The chemical problem at this site on an actinomycete flavodoxin was to cover a surface of mixed character. Small and nonpolar side chains along a helix and its neighbouring strand and loops offered places to pack, but they lay among acidic groups that are costly to take out of water without a polar partner. All structures and changes in binding described here came from a computational model that assessed predicted interfaces, and none was measured.

The target sequence was: MASYTLLLVHHTPSPGVESLREAMVEALGQEGLEDISVNCVPALGATASHVLEADAICLLTPANIGYMAGALKHFFDQIYYPCLDATKSVPYGVVVHGNDDTTGAVKSIEKIAGALQWKQSQPAVEIIGDVGASEREQAGDAAAGVAASLLI

The starting design, a 64-residue minibinder, was: RKFKFSFSSKSSRKEFEEAIEEFVNKALEKLEEMKREPGVSKKDKKRRIKVEKVLKRILAKLKR

Structure prediction before any mutation:
């Protein structure tokens, strides 16, 4: 019985970030997480309805010159007021990939999610440079951790 | 030569690993505590065993 919905909102313009998305989806499909229904939606197509239906949220974005991707900012702009009072304490996770500095993207995401009163139980995953097996595992474990928290 | 500020990524990885390890250990403690609950269905017991395996896989990766 799928008891929970996890929404993965992503912007994956590069092979590296897309590889992280694939690892997150793979981790969410592992044995033991069958009660989690995964809704994987590109940021430009994600709506307030997707957020309102979700029990948990994972965010995946590149860091673009010190900021989150514009597609993810657009998602936040679309969902902020419709979800503000209805999604308090929703658990969320963040994975950010950049070639240099990811801290600005993380801080901007955390500020908006904090204003929405979403709950962050683990730091954002910040991946700089090449995406290999270790980085894929880190992203997958972040997603799986958020999903598992719903089942306890 | 390009100027690089790279040390935050290694520090950030360590911070993430420590936080998720703490989360996983607390979740495993909670699952152990829940074993003492009366009236748990067979389906719920099976789900808890599988979730425990997921959490232990995460923990094992952190210990490598």

This design laid two helices against the target. The first brought the binder's F16, I20 and F23 onto the target's strand at V125 and its helix from Q138 to S149. The second combined nonpolar packing with salt bridges from the binder's K50, K61 and R64 to the target's E34, D141 and E137, respectively. Each mutant was made from the current lead, initially this design, and compared with it.

The F16→A, K30→I mutant's affinity was predicted to fall below that of the current lead. In the first helix, F16 had packed against the target's V125, Q138 and A142, whereas alanine held no lasting contact, and I30 only grazed the target's I152, on which lysine had rested. Loss of the ring was a plausible cause, although the edits were not separated.

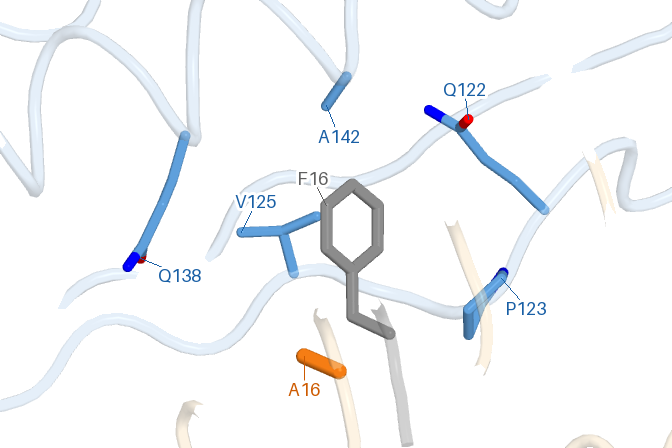
F16→A beside the target's P123, V125, Q138 and A142, with the old side chain gray, the new one orange and target residues blue. Each close-up shows one of several predicted models, with close polar atoms joined by dashes; the text follows the consensus of the predictions, so the two can differ.

For K43→D with R64→A, the model flagged a large loss of affinity. K43, in the second helix, had scarcely reached the target's M1, while the terminal R64 had paired with its E137. The mutant could not be placed with confidence. Both edits removed positive charge, which may have mattered against an acidic surface.

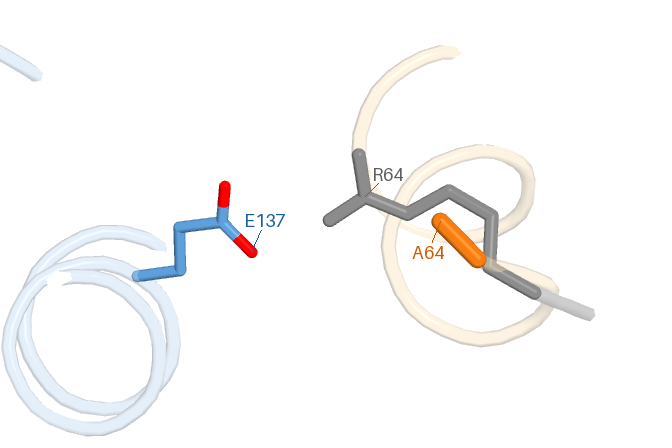
R64→A and the target's E137.

With K43→M and R47→G, the model indicated impaired binding. Methionine packed on the target's L151, but glycine gave up the arginine's marginal contacts with the target's D35 and L151. The binder shifted, and its F16 left the target's Q138 and A142. Glycine may also have loosened the second helix.

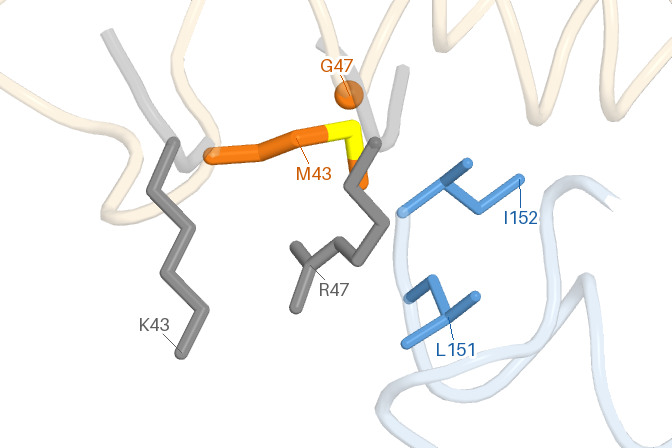
K43→M and R47→G near the target's L151 and I152, with the old binder laid onto the new pose.

The mutant carrying V54→Q and R64→S was expected to bind far more loosely. No reliable pose emerged. Valine had fitted against the target's Q30, G32 and L33, where a longer, polar glutamine was probably hard to accommodate, and serine could not replace the arginine's salt bridge to the target's E137. Either edit could have been responsible.

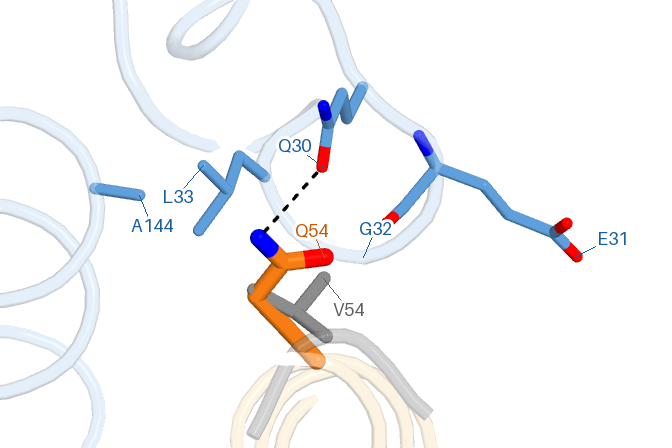
V54→Q among the target's Q30, G32, L33 and A144.

Under F16→Y, the interface was predicted to become stronger. The ring kept the target's V125 and exchanged Q138 and A142 for P123, while the binder shifted so that its I20 met the target's Q122 and P123 and its F23 met the target's S121. A few contacts were lost, including that of I20 with the target's D141. Tyrosine preserved the flat packing face that alanine lacked, and its hydroxyl may have suited the polar surroundings, although no hydrogen bond from it was seen. This mutant became the current lead.

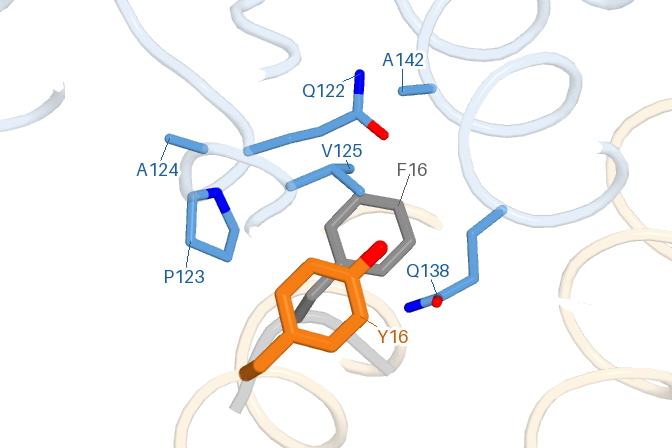
F16→Y with the target's P123, V125, Q138 and A142.

The R47→N mutant's computed affinity sank far below that of the current lead. In that design R47 formed a salt bridge with the target's D35, which the shorter, neutral asparagine hardly reached. As the edit came alone, it suggested that this position needed length and positive charge.

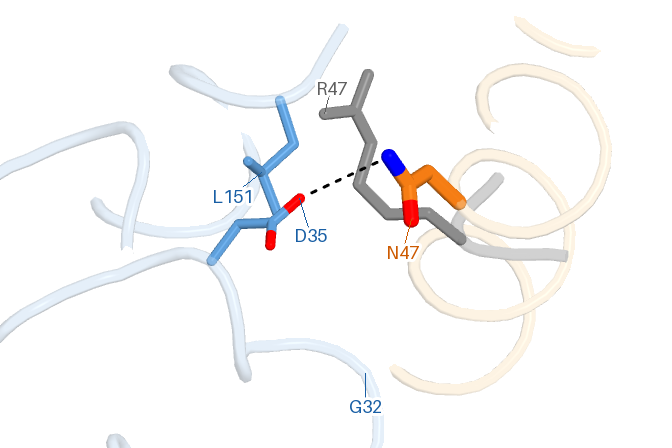
R47→N with the target's G32, D35 and L151.

For S8→K with A19→K, the model flagged a gain in affinity. Position 8, in the loop before the first helix, traded a faint contact with the target's T103 for equally faint ones with E126 and I128. K19 packed on the target's P123, as alanine had, and the pose shifted. Added positive charge may have complemented the acidic target, but the contacts offered no clear explanation. Both lysines were carried into the current lead.

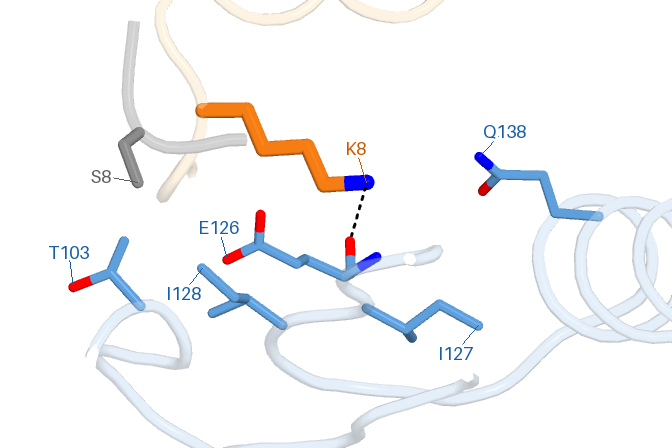
S8→K near the target's T103, E126 and I128.

With K8→E and K43→L, the computed binding was impaired. Neither new side chain engaged the target steadily, whereas K8 had brushed the target's E126 and I128 and K43 had lain against its M1. Repulsion between the new glutamate and the target's E126 was possible, but could not be distinguished from the change at position 43.

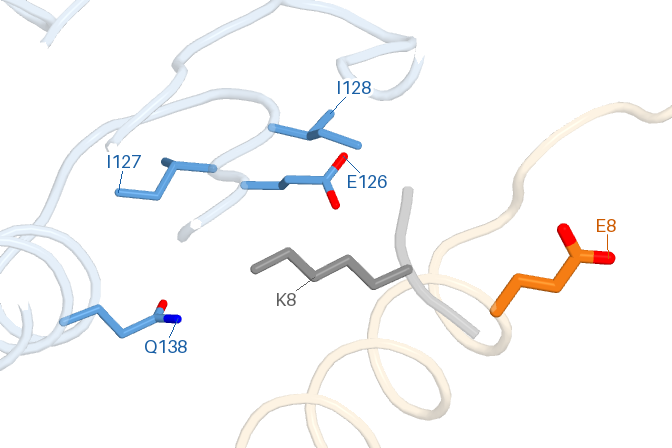
K8→E near the target's E126 and I128.

The F23→I mutant was expected to bind much like the current lead. Phenylalanine had spanned the target's S121, Q122, G145 and S149, and isoleucine retained only Q122. New packing by the binder's V51 and V54, on the target's I152 and G32 respectively, may have compensated. The edit was not kept.

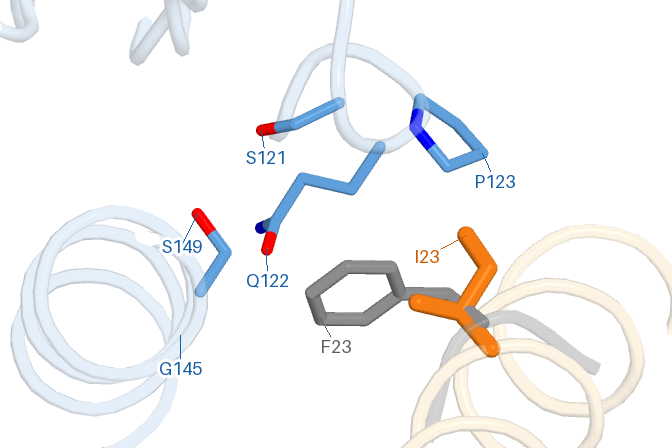
F23→I with the target's S121, Q122, G145 and S149.

Under R64→I, the modelled interface became weaker. The salt bridge to the target's E137 disappeared, and a new one between the binder's K8 and the target's E126 did not make up for it. This single edit supported a role for the terminal arginine, in keeping with the alanine and serine mutants, though it did not account for their much larger losses.

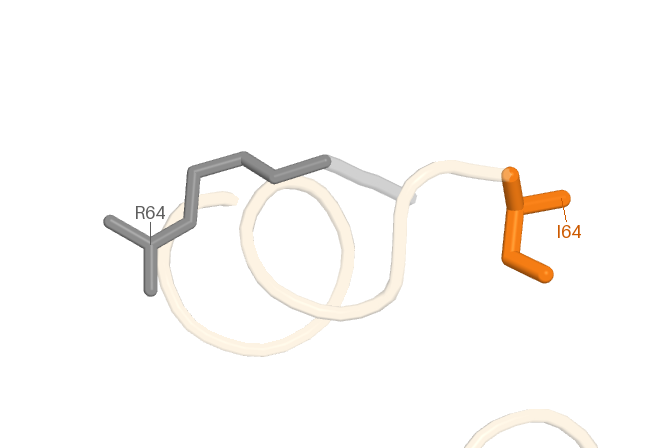
R64→I, with the old binder laid onto the new pose and no target residue near enough to be drawn.

The A27→G, R47→P mutant's affinity was predicted to drop far below that of the current lead. Position 27 remained at the fringe of the target's I152, but proline forfeited the salt bridge to the target's D35, and the binder's K50 lost its hold on the target's G32 and E34. Both new residues are poor helix formers, so distortion of the backbone may have compounded the loss of charge.

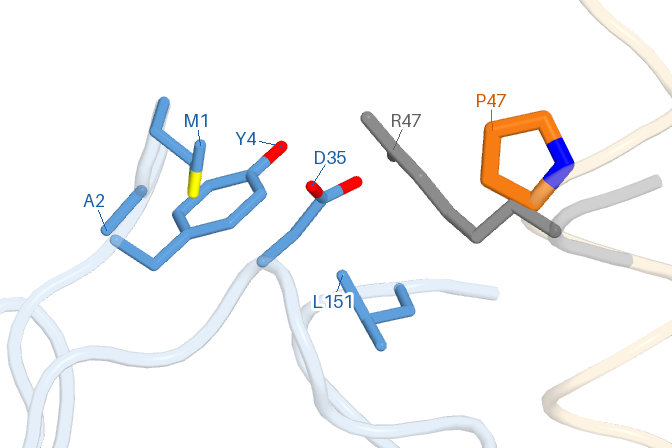
R47→P near the target's Y4, D35 and L151.

For K50→R with L55→S, the model flagged a severe loss of affinity. The binder's placement became uncertain. K50 had packed on the target's E31 and G32 and paired with E34, while L55 had covered the target's A148. Since arginine preserved the charge, the small, polar serine in a nonpolar contact seemed the likelier cause, though this was not tested alone.

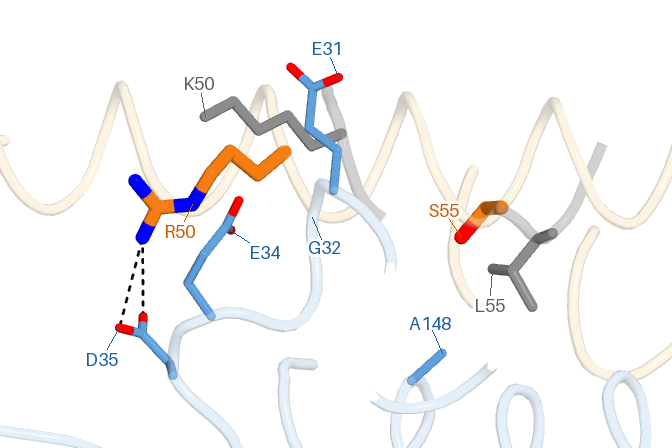
K50→R and L55→S with the target's G32, E34 and A148.

With K30→R and V51→F, the model indicated greatly impaired binding. It gave no dependable pose. K30 had been only at the edge of the target's I152, but V51 had sat against its A148 and L151, where a phenyl ring may have been too bulky.

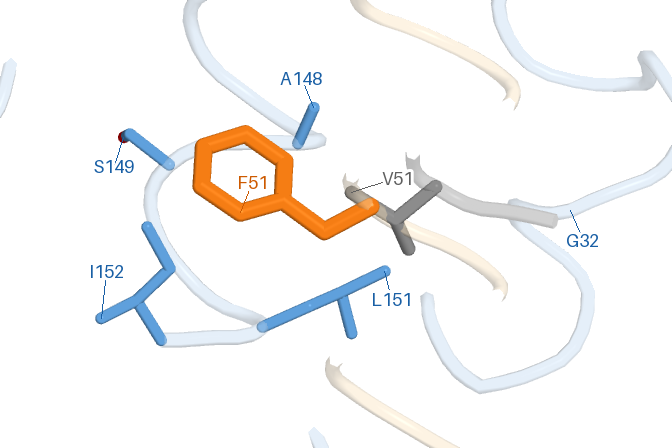
V51→F among the target's G32, A148, L151 and I152.

The mutant carrying F7→T and V51→M was expected to bind far more loosely. Its orientation on the target was likewise unresolved. F7, in the opening loop, had only skimmed the target's I128. The two enlargements of V51 together suggested limited room beside the target's A148 and L151, although each came with a second edit.

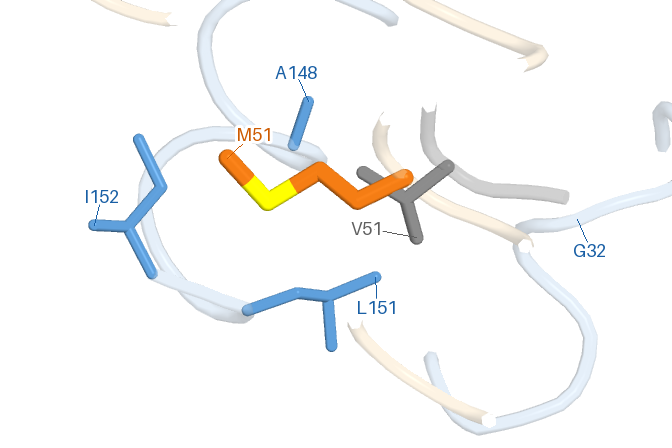
V51→M among the target's G32, A148, L151 and I152.

Under I20→F, the interface was predicted to become stronger. Isoleucine had packed on the target's Q122 and P123, and phenylalanine kept both while reaching D141 and A142. The binder's Y16 also gained the target's A124 and Q138, and its R13 formed a hydrogen bond with the target's S134. The larger ring appeared to fill the space between the target's loop and helix. This mutant became the current lead.

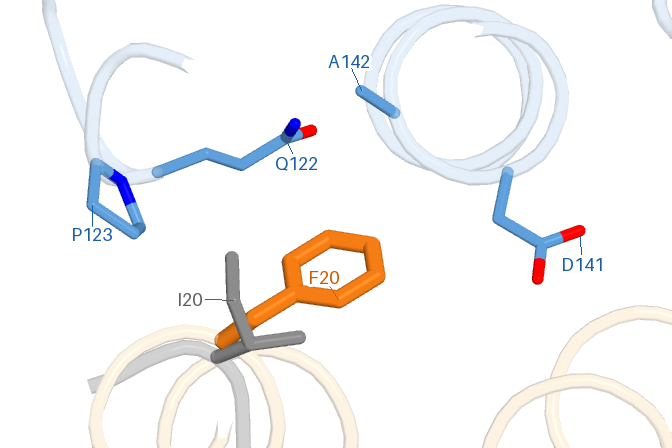
I20→F with the target's Q122, P123, D141 and A142.

The F3→E mutant's computed affinity stayed about level with that of the current lead. Neither residue at this loop position had a persistent contact with the target, which probably explained the tolerance of so different a side chain. The edit was not retained.

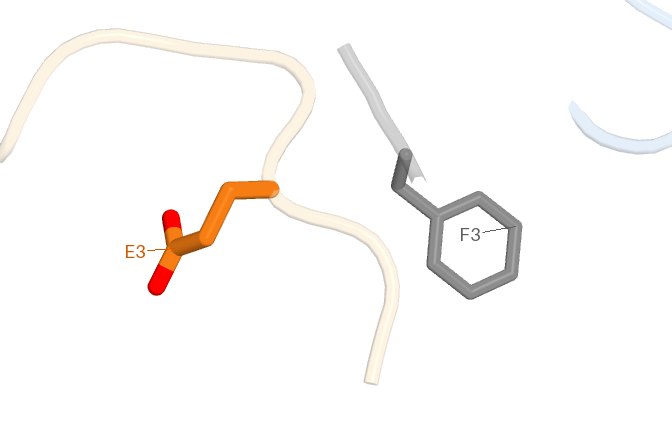
F3→E, with the old binder laid onto the new pose and no target residue near enough to be drawn.

For F5→Y, the model flagged no appreciable change in affinity. Neither ring settled against the target from this part of the opening loop, and the current lead was unchanged.

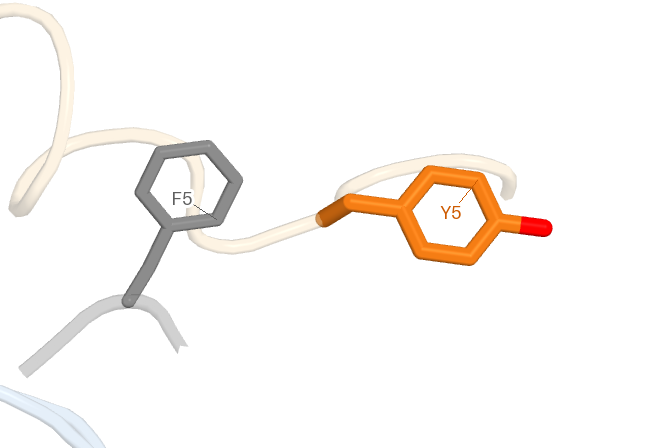
F5→Y, with the old binder laid onto the new pose and no target residue near enough to be drawn.

With K8→M, the computed binding was essentially unaltered. Lysine had by then packed on the target's I128, and methionine kept no regular contact. Neither that packing nor a positive charge at position 8 therefore seemed necessary in this background, although the lysine stayed in the current lead.

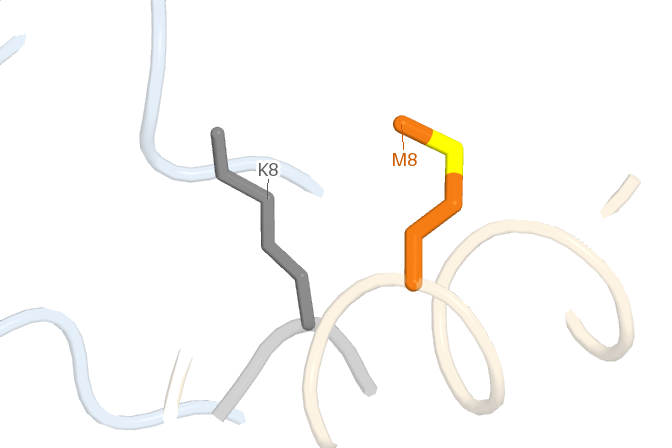
K8→M, with the old binder laid onto the new pose and no target residue near enough to be drawn.

The mutant carrying F5→Y and K50→A was expected to bind about as tightly as the current lead. Alanine still packed on the target's G32 but lost the salt bridge to E34, while Y5 now reached the target's D101. The salt bridge thus appeared dispensable, unless the new contact offset its loss. Neither edit was adopted.

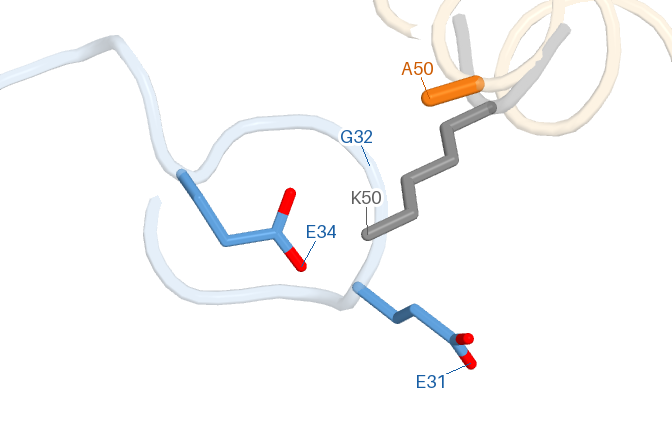
K50→A with the target's E31, G32 and E34.

The best design overall combined S8→K, F16→Y, A19→K and I20→F. It was predicted to bind far better than the starting design, with a confidently modelled interface.

Its sequence was: RKFKFSFKSKSSRKEYEEKFEEFVNKALEKLEEMKREPGVSKKDKKRRIKVEKVLKRILAKLKR

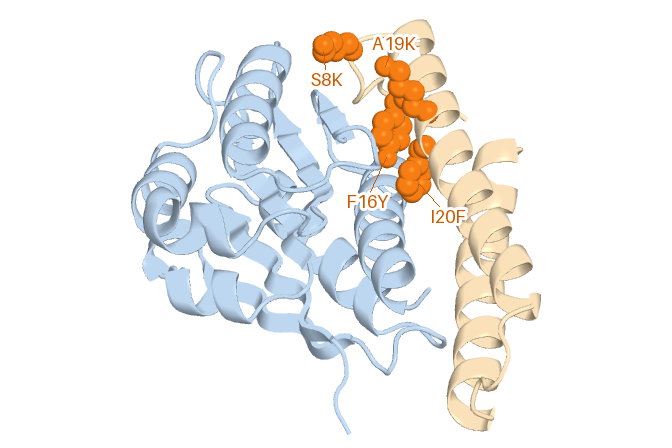
The whole final complex, with the target pale blue, the binder pale orange and side chains that differ from the start as orange spheres.

Taken together, the predictions favored aromatic side chains on the binder's first helix, with tyrosine at 16 over the target's P123 to V125 and Q138, and phenylalanine at 20 reaching from the target's Q122 and P123 to D141 and A142. On the second helix and terminus they favored arginines at 47 and 64, facing the target's D35 and E137. Less directly, they supported compact valines at 51 and 54 and leucine at 55, against the target's Q30 to L33, A148 and L151. The lysines at 8 and 19 were favored only as a pair, while positions 3, 5, 8, 23 and 50 each tolerated a substitution. The changes to avoid, on these predictions, were removal of either arginine and, judging from paired edits, loss of the ring at 16, extra bulk at 51, polar groups at 54 or 55, and glycine or proline within the helices.